Side-chain replacements in a nanobody designed against an H2TH domain protein

The starting design is a 126-residue nanobody (VHH), modelled with its CDR3 lying across a helical face of the target and its CDR1 and CDR2 against neighbouring loops. The target is a DNA glycosylase/AP lyase H2TH DNA-binding domain-containing protein from Bacillota, possibly a single domain of it. Binding has not been measured, and every structure and outcome here is a computed prediction. Residues are numbered sequentially along each chain, not by an antibody scheme.

Target sequence: MLDKARSKIDPLSDKFDFEYFKSLYSEEEKKISIKEFLATKQRIPGLGNGVLQDILFIAKIHPRRKMGTLSKEEFFALYTCVKNTLKEMTDKGGRDTEKDLFGNNGGYCTKLSAKTINDPCKVCEGNIIKEAYMGGNIYYCPNCQKK

Starting design: DVQLVESGGGLVQAGGSLRLSCAASGFTFRNDIMYWGRQAPGKGREWVSGIRAYTGKTAYASSVKGRFTISRDNAKNTLYLQMNNLKPEDTALYYCVKSLVDTFLSPEELLLASYWGQGTQVTVSS

Predicted structure:
Amino acid sequence: MLDKARSKIDPLSDKFDFEYFKSLYSEEEKKISIKEFLATKQRIPGLGNGVLQDILFIAKIHPRRKMGTLSKEEFFALYTCVKNTLKEMTDKGGRDTEKDLFGNNGGYCTKLSAKTINDPCKVCEGNIIKEAYMGGNIYYCPNCQKK
Amino acid sequence: DVQLVESGGGLVQAGGSLRLSCAASGFTFRNDIMYWGRQAPGKGREWVSGIRAYTGKTAYASSVKGRFTISRDNAKNTLYLQMNNLKPEDTALYYCVKSLVDTFLSPEELLLASYWGQGTQVTVSS
């Protein structure tokens, strides 16, 4: 049996299509959270904790939401947000919370991060929540991101 | 549950006007990007116009730009489409569409990452 890690598809590749994304999800993942699905087992190369915050905000999905509760439409929406957000971050030279070796921040303006935690939600003007979860901080809007 | 109820369709002569309405419930309407879509006889669903929740910015398909105007009334949870200078090729079932994401979607993405209402029929006679 081939090592699946050697065949993992880069989310920026045209080969990372919806059928491939669906193949990462099975009955075993039904009860794990969206954060766990996206950010563990290197299912999606390059998708770490800082990246997933904005993906979930745009997709309107709470990071603790269980994968099995996503509708077909929500699951497709998650896929599109993964692809489109990672492409934008890459095109803009990384997130504004990251520094290169020369101290330069990336050009992608984060929506949910340590830089924005004290700002009201851009959509509903409510409070953003920061809490520890799965070895890192999560940031989310409880009004906009469905649990 | 999300409910999207379209109204205002009907039979109209070419060159005429109609105003479509969509009554929305089951979600916080003012927080969501909304669209109008349509399906002509024998054709697939297509997007017509979109309006952002946050900025109110609008977008239009090239076939309707300058003739159709999307608007929303957040106090009444209602989306509108003003259709002027109607043409026979505008004949279609028109749908209110709620986006599932907080950014404009491509036409292909919109077909799948959204909820569509039941539609209201617009028929434009020559």

In CDR1, Asp32 forms a salt bridge with target Lys60, while Asn31 makes a backbone hydrogen bond to that lysine and touches target Val123. Tyr54 of CDR2 rests on target Lys122 and Val123. In CDR3, Val101 sits among target Ile58, Ala77 and Cys81, and Asp102 and Thr103 also meet Ile58, the former through a hydrogen bond between backbones. Binder Glu109 lies against target Thr80 and hydrogen-bonds to Asn84. Binder Leu100, Leu112, Ala113 and Tyr115 cover the target's helix from Glu73 to Ala77. This design is the current lead until a trial improves on it.

1. With methionine in place of Thr103 and arginine in place of Leu112, both in CDR3, predicted binding is better than that of the starting design. Met103 keeps target Ile58 and adds Asn84, and Arg112 keeps target Phe76 and adds Phe18. Longer side chains plausibly cover more of this face, and arginine's flat, charged tip suits aromatic rings, but neither replacement is tested alone. Both are carried forward.

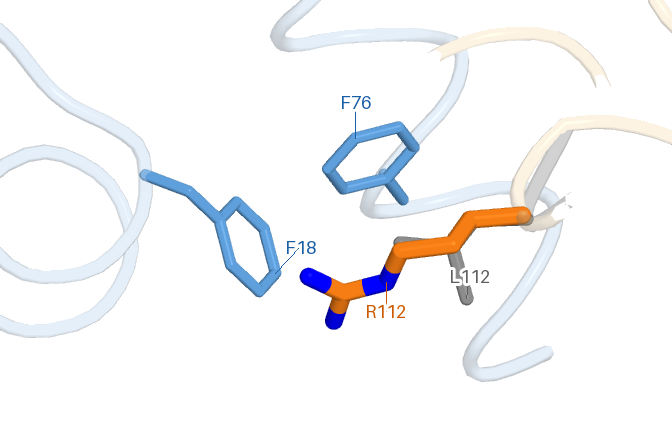
Arginine in place of Leu112 near target Phe18 and Phe76, with the old side chain gray, the new one orange and target residues blue. Only one of the repeated predictions is pictured each time, with dashes for its possible hydrogen bonds; a bond that most other predictions lack is treated as absent in the text.

2. The computed verdict on glutamine in place of Asn31 and phenylalanine in place of Tyr115 is that binding worsens. Gln31 retains the contacts of asparagine and reaches target Cys124, while binder Val101 gains target Ala59. Phe115, lacking the hydroxyl, loses tyrosine's faint contact with target Ser71. These small changes do not clearly explain the decline, and the pair is dropped.

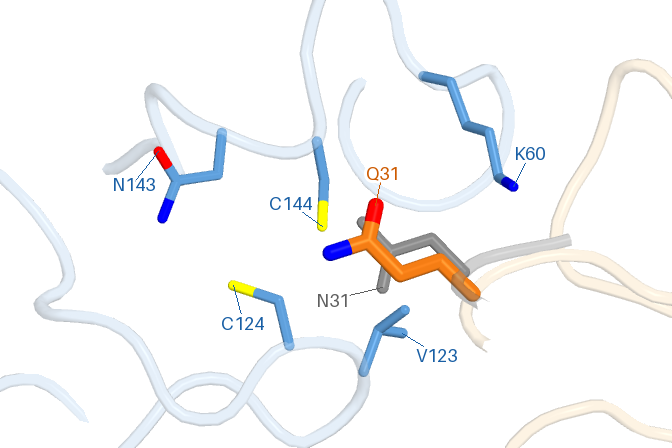
Glutamine in place of Asn31, with target Lys60, Val123, Cys124, Asn143 and Cys144.

3. Consider leucine in place of Asn31 and glutamate in place of Leu111. Together they are predicted to help binding. Leu31 keeps the backbone hydrogen bond to target Lys60 and extends its packing from Val123 to Cys124 and Cys144, a largely nonpolar patch that should suit leucine. CDR3 position 111 has no lasting target contact before or after, although an indirect contribution remains possible. Both replacements join the current lead.

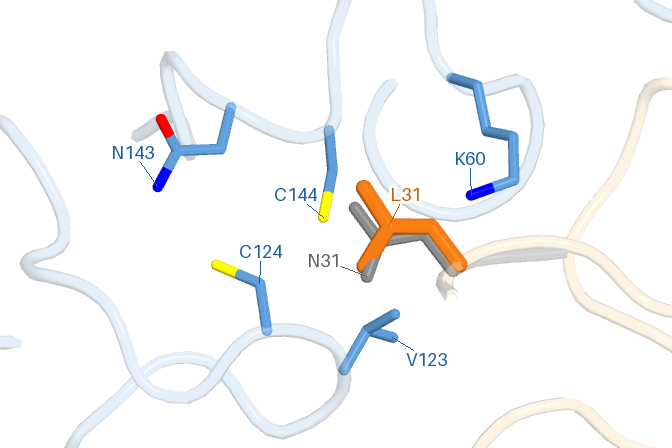
Leucine in place of Asn31, with target Lys60, Val123, Cys124, Asn143 and Cys144.

4. Given valine in place of Leu31 and histidine in place of Tyr54, the model expects greatly diminished binding. The shorter Val31 loses target Cys144 and the hydrogen bond to Lys60, and His54 only grazes target Lys122 and Val123. In CDR3, Met103 gains target Cys81 but Val101 loses Ile58. A poorer fit of CDR1 may unsettle the wider interface, though the two replacements are not separated. Neither is kept.

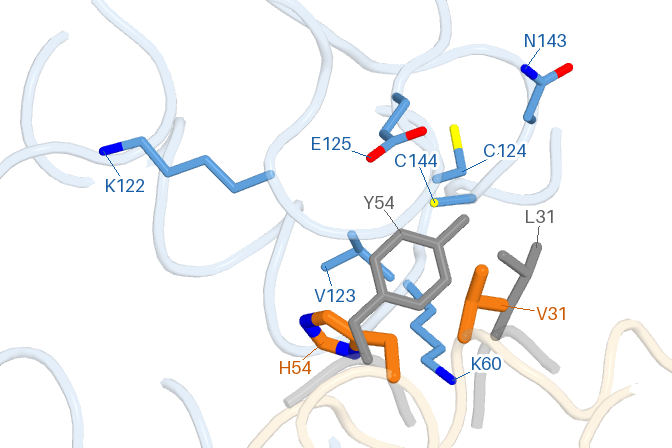
Valine in place of Leu31 and histidine in place of Tyr54, with target Lys60, Lys122, Val123, Cys124 and Cys144.

5. Against the current lead, threonine in place of Glu109 with lysine in place of Arg112 is predicted to be far worse. Thr109 still touches target Thr80 but loses the hydrogen bond to Asn84. Lys112 holds target Phe76 but not Phe18, so positive charge alone does not seem to reproduce arginine's contacts. Either loss could matter, and both replacements are discarded.

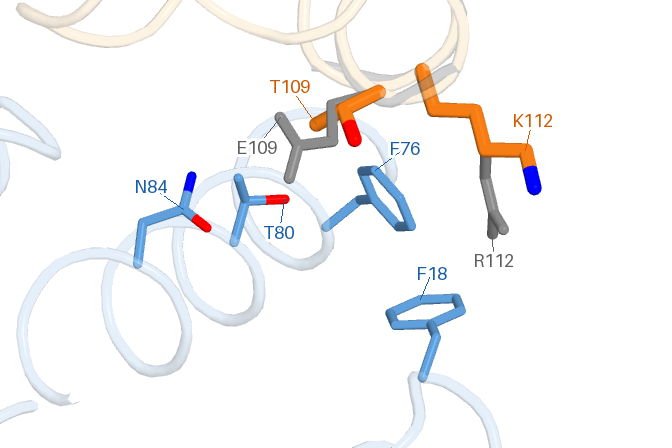
Threonine in place of Glu109 and lysine in place of Arg112, with target Phe18, Phe76, Thr80 and Asn84.

6. For serine in place of Asp32, the modelled verdict is much worsened binding. Serine is short and neutral and cannot form the salt bridge with target Lys60, and the variant has no reliable placement on the target. This single replacement suggests that the charge pair anchors CDR1. Asp32 stays.

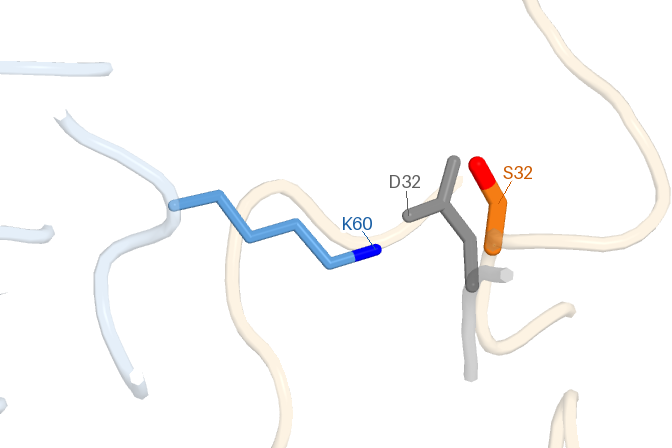
Serine in place of Asp32, with target Lys60.

7. Take glycine in place of Tyr54. It is predicted to help binding, although the ring's packing against target Lys122 and Val123 gives way to a marginal contact. The contacts do not explain the gain, but a smaller, more flexible CDR2 may sit more easily beside this loop. It also suggests that lost tyrosine packing alone does not account for trial 4. Gly54 enters the current lead.

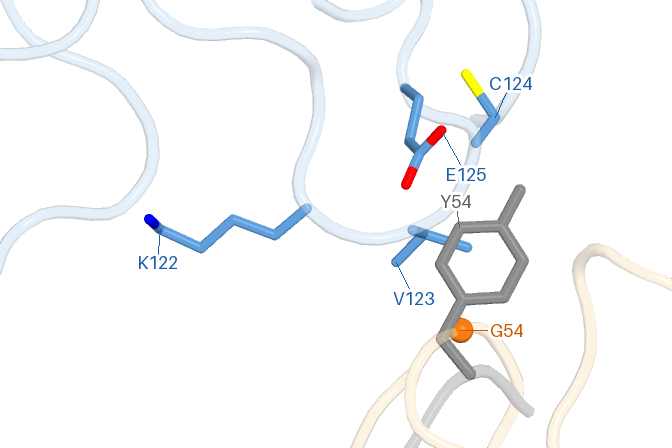
Glycine in place of Tyr54, with target Lys122, Val123, Cys124 and Glu125.

8. Given asparagine in place of Asp102 and serine in place of Ala113, expected binding is sharply diminished. Asn102 keeps its backbone bond and packing with target Ile58 and adds Lys60, but it removes a negative charge near that lysine. Ser113 retains target Ala77 and loses Phe76, perhaps because a hydroxyl suits this nonpolar spot poorly. Binder Leu31 also loses target Val123. The cause cannot be assigned to one replacement, and neither is retained.

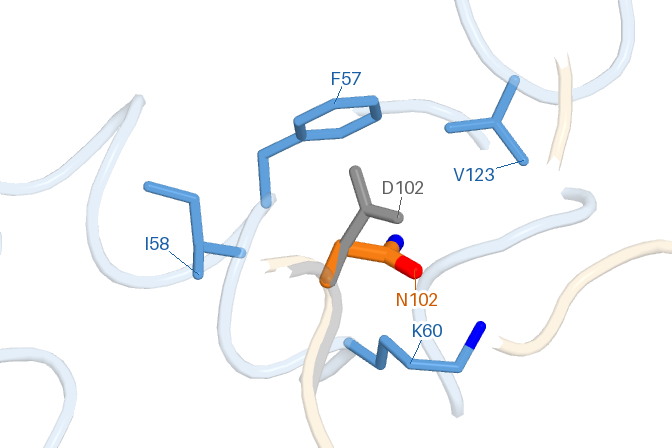
Asparagine in place of Asp102, with target Phe57, Ile58, Lys60 and Val123.

9. Glutamate in place of Asp32 with methionine in place of Arg112 gives far worse predicted binding than the current lead. Glu32 preserves the salt bridge to target Lys60, though its extra length may alter how CDR1 sits. Met112, like leucine and lysine before it, touches target Phe76 without Phe18. That is the visible loss, but it is not isolated. The current lead stands.

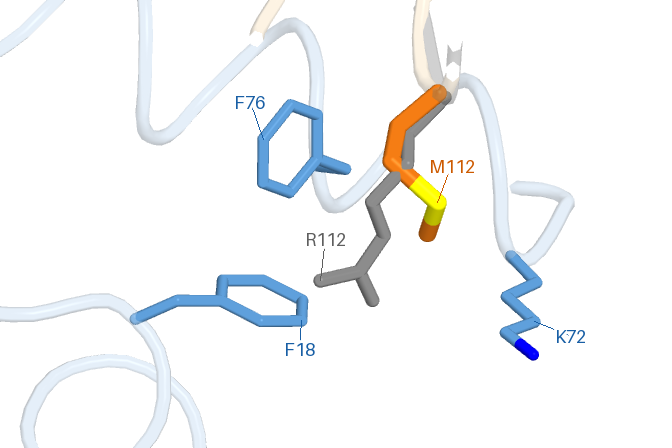
Methionine in place of Arg112, with target Phe18, Lys72 and Phe76.

10. The computed verdict on leucine in place of Ile33 is that binding holds about steady. Neither residue makes a persistent target contact from this CDR1 position, so exchanging similar nonpolar side chains would be expected to matter little. Ile33 is retained.

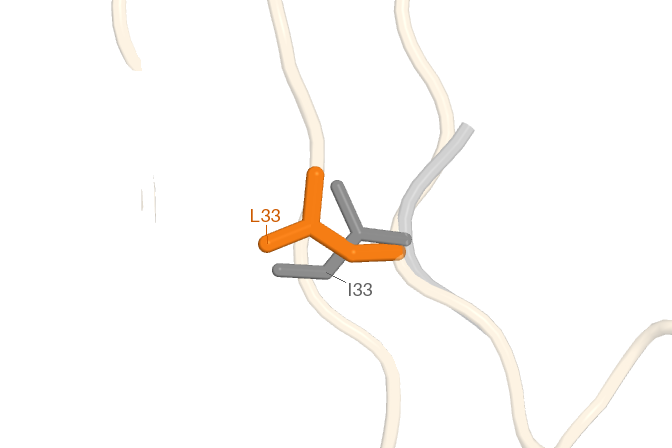
Leucine in place of Ile33, with no target residue close enough to draw.

11. Consider asparagine in place of Asp102, now with glutamate in place of Arg112. The pair is predicted to hurt binding badly. Asn102 keeps the same contacts with target Ile58, while Glu112 retains target Phe76 and loses Phe18. Both replacements appear only in combinations, so their shares are unknown, but acid at 112 is a poor chemical match for the faces of aromatic rings. Neither is adopted.

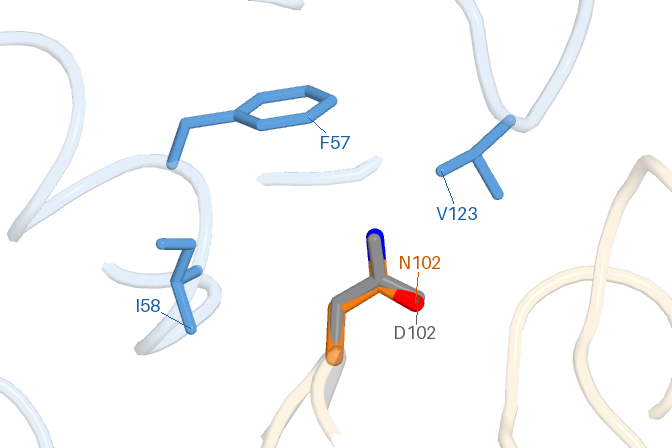
Asparagine in place of Asp102, with target Phe57, Ile58 and Val123.

12. Given tyrosine in place of Ala113, the model expects severely diminished binding. Alanine's methyl group fits against target Phe76 and Ala77, whereas the tyrosine variant yields no trustworthy complex. CDR3 probably lies too close to the helix here to admit a ring. Ala113 stays.

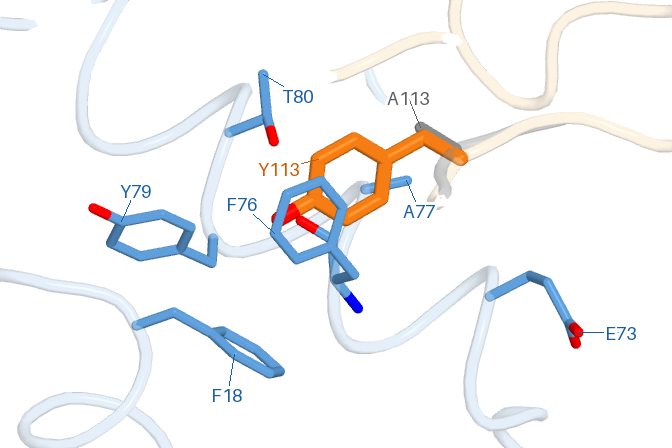
Tyrosine in place of Ala113, laid onto the earlier design's pose, with target Phe18, Glu73, Phe76, Ala77, Tyr79 and Thr80.

13. Relative to the current lead, tryptophan in place of Ser114 is predicted to be far worse. Serine only brushes target Glu73, yet with tryptophan the binder cannot be positioned with confidence. So slight a contact does not explain the result, and the bulky ring may instead disturb the shape of CDR3. Ser114 is kept.

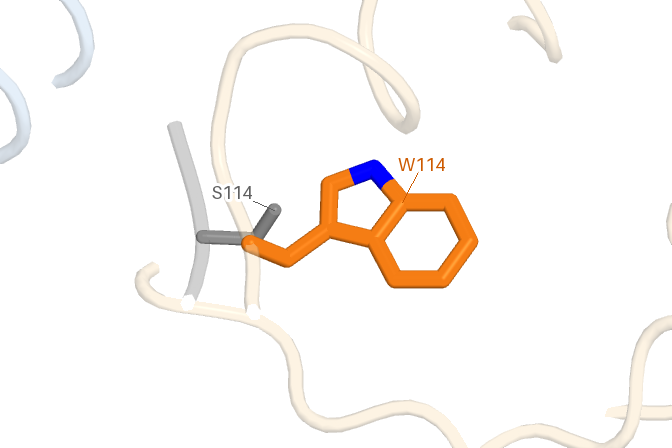
Tryptophan in place of Ser114, with no target residue close enough to draw.

14. For isoleucine in place of Leu100, the predicted verdict is worsened binding. Both side chains lie against target Glu73, Glu74 and Ala77, so the contacts offer no explanation. Branching nearer the backbone may fit the helix less well or constrain CDR3. Leu100 remains.

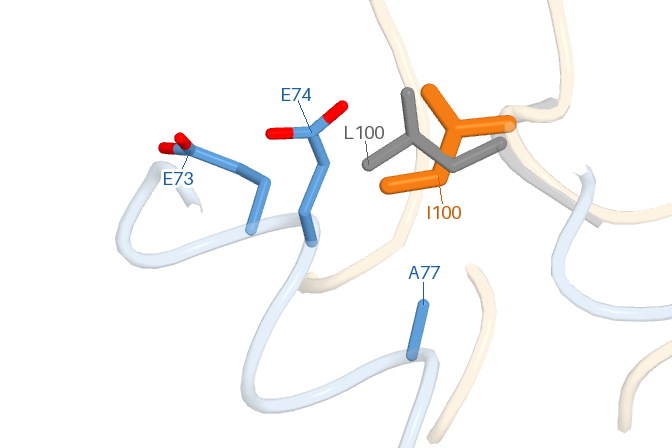
Isoleucine in place of Leu100, with target Glu73, Glu74 and Ala77.

15. Take methionine in place of Leu100 and histidine in place of Glu109. In the model they hurt binding substantially. Met100 keeps target Glu73 and Glu74 but loses Ala77, and the binder shifts on the target. His109 keeps target Thr80 but, like threonine in trial 5, lacks the hydrogen bond to Asn84. Losses at two points along the helical face may loosen CDR3, and the pair is set aside.

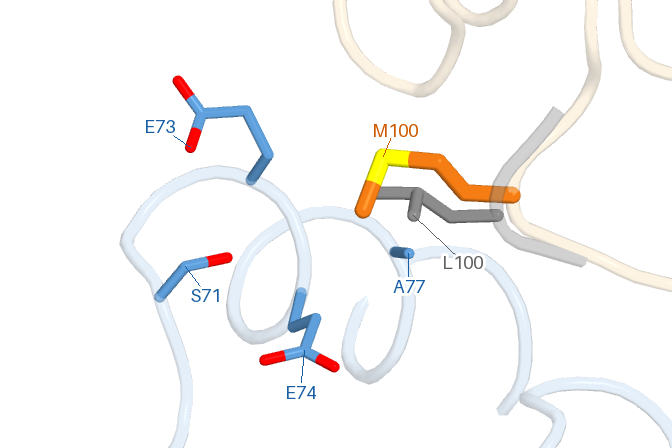
Methionine in place of Leu100, with target Ser71, Glu73, Glu74 and Ala77.

16. Given asparagine in place of Pro107, expected binding is improved. Neither residue has a stable contact with the target, so the effect is presumably indirect. Removing proline's backbone restraint may let CDR3 settle more favorably. Asn107 is carried forward.

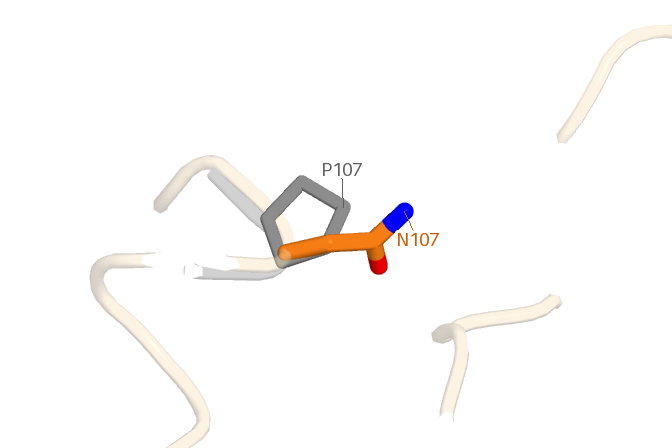
Asparagine in place of Pro107, with no target residue close enough to draw.

17. Arginine in place of Ala53 makes predicted binding far worse than that of the current lead. Where this CDR2 alanine just reaches target Val123, arginine packs against it and hydrogen-bonds to the backbone of Lys122. However, binder Leu31 loses its hydrogen bond to target Lys60, and binder Asp102 its packing on target Ile58. The long side chain appears to gain local contacts at the expense of more important ones. Ala53 stays.

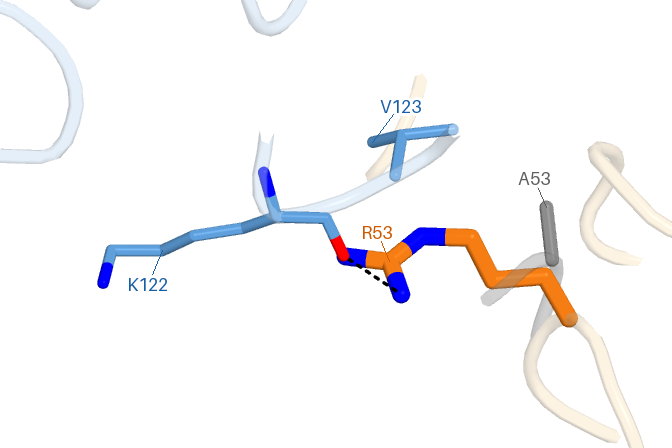
Arginine in place of Ala53, with target Lys122 and Val123.

18. The modelled verdict on arginine in place of Leu105 is greatly worsened binding. This CDR3 leucine lightly touches target Thr80 and Asn84, and the arginine variant has no dependable binding arrangement. Repulsion from nearby target Lys87 or disruption of the loop could be responsible. Leu105 is retained.

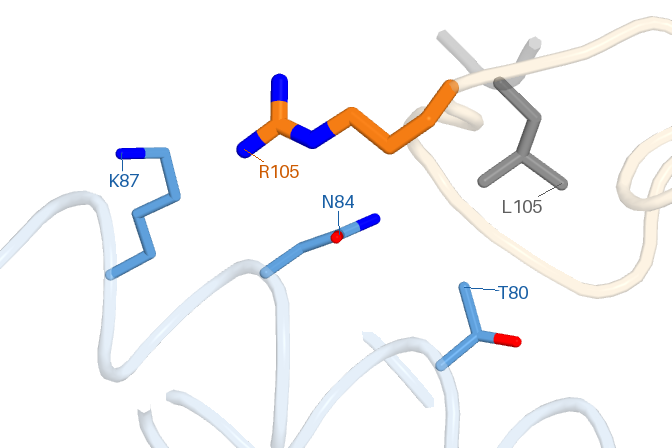
Arginine in place of Leu105, laid onto the earlier design's pose, with target Thr80, Asn84 and Lys87.

The best design overall is that of trial 16, which differs from the start by Leu31, Gly54, Met103, Asn107, Glu111 and Arg112. Its predicted binding is far better than that of the starting design, and its interface is modelled with confidence.

Final design: DVQLVESGGGLVQAGGSLRLSCAASGFTFRLDIMYWGRQAPGKGREWVSGIRAGTGKTAYASSVKGRFTISRDNAKNTLYLQMNNLKPEDTALYYCVKSLVDMFLSNEELERASYWGQGTQVTVSS

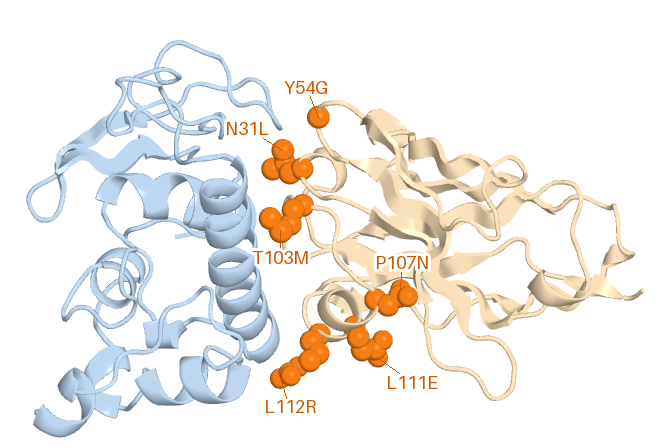
The whole final complex, with the target pale blue, the binder pale orange and side chains that differ from the start as orange spheres.

At the target's loops, the predictions favor aspartate at binder position 32 to pair with Lys60, and leucine at 31 to cover Val123, Cys124 and Cys144. They favor small residues at binder positions 53 and 54, where added contact does not bring better predicted binding.

On the helical face, the favored CDR3 has Leu100 against target Glu73, Val101 among target Ile58, Ala77 and Cys81, and Asp102 bonded to the backbone of target Ile58. Met103 spans target Ile58 and Asn84, Glu109 hydrogen-bonds to that asparagine, and Arg112 is the only residue tried at its position that reaches both target Phe18 and Phe76. Much of this support comes from paired replacements. Away from the target, asparagine is preferred to proline at binder position 107. The predictions argue against removing the charge at 32, placing large rings at 113 or 114, introducing arginine at 53 or 105, and assuming that a similar side chain can stand in for Leu100.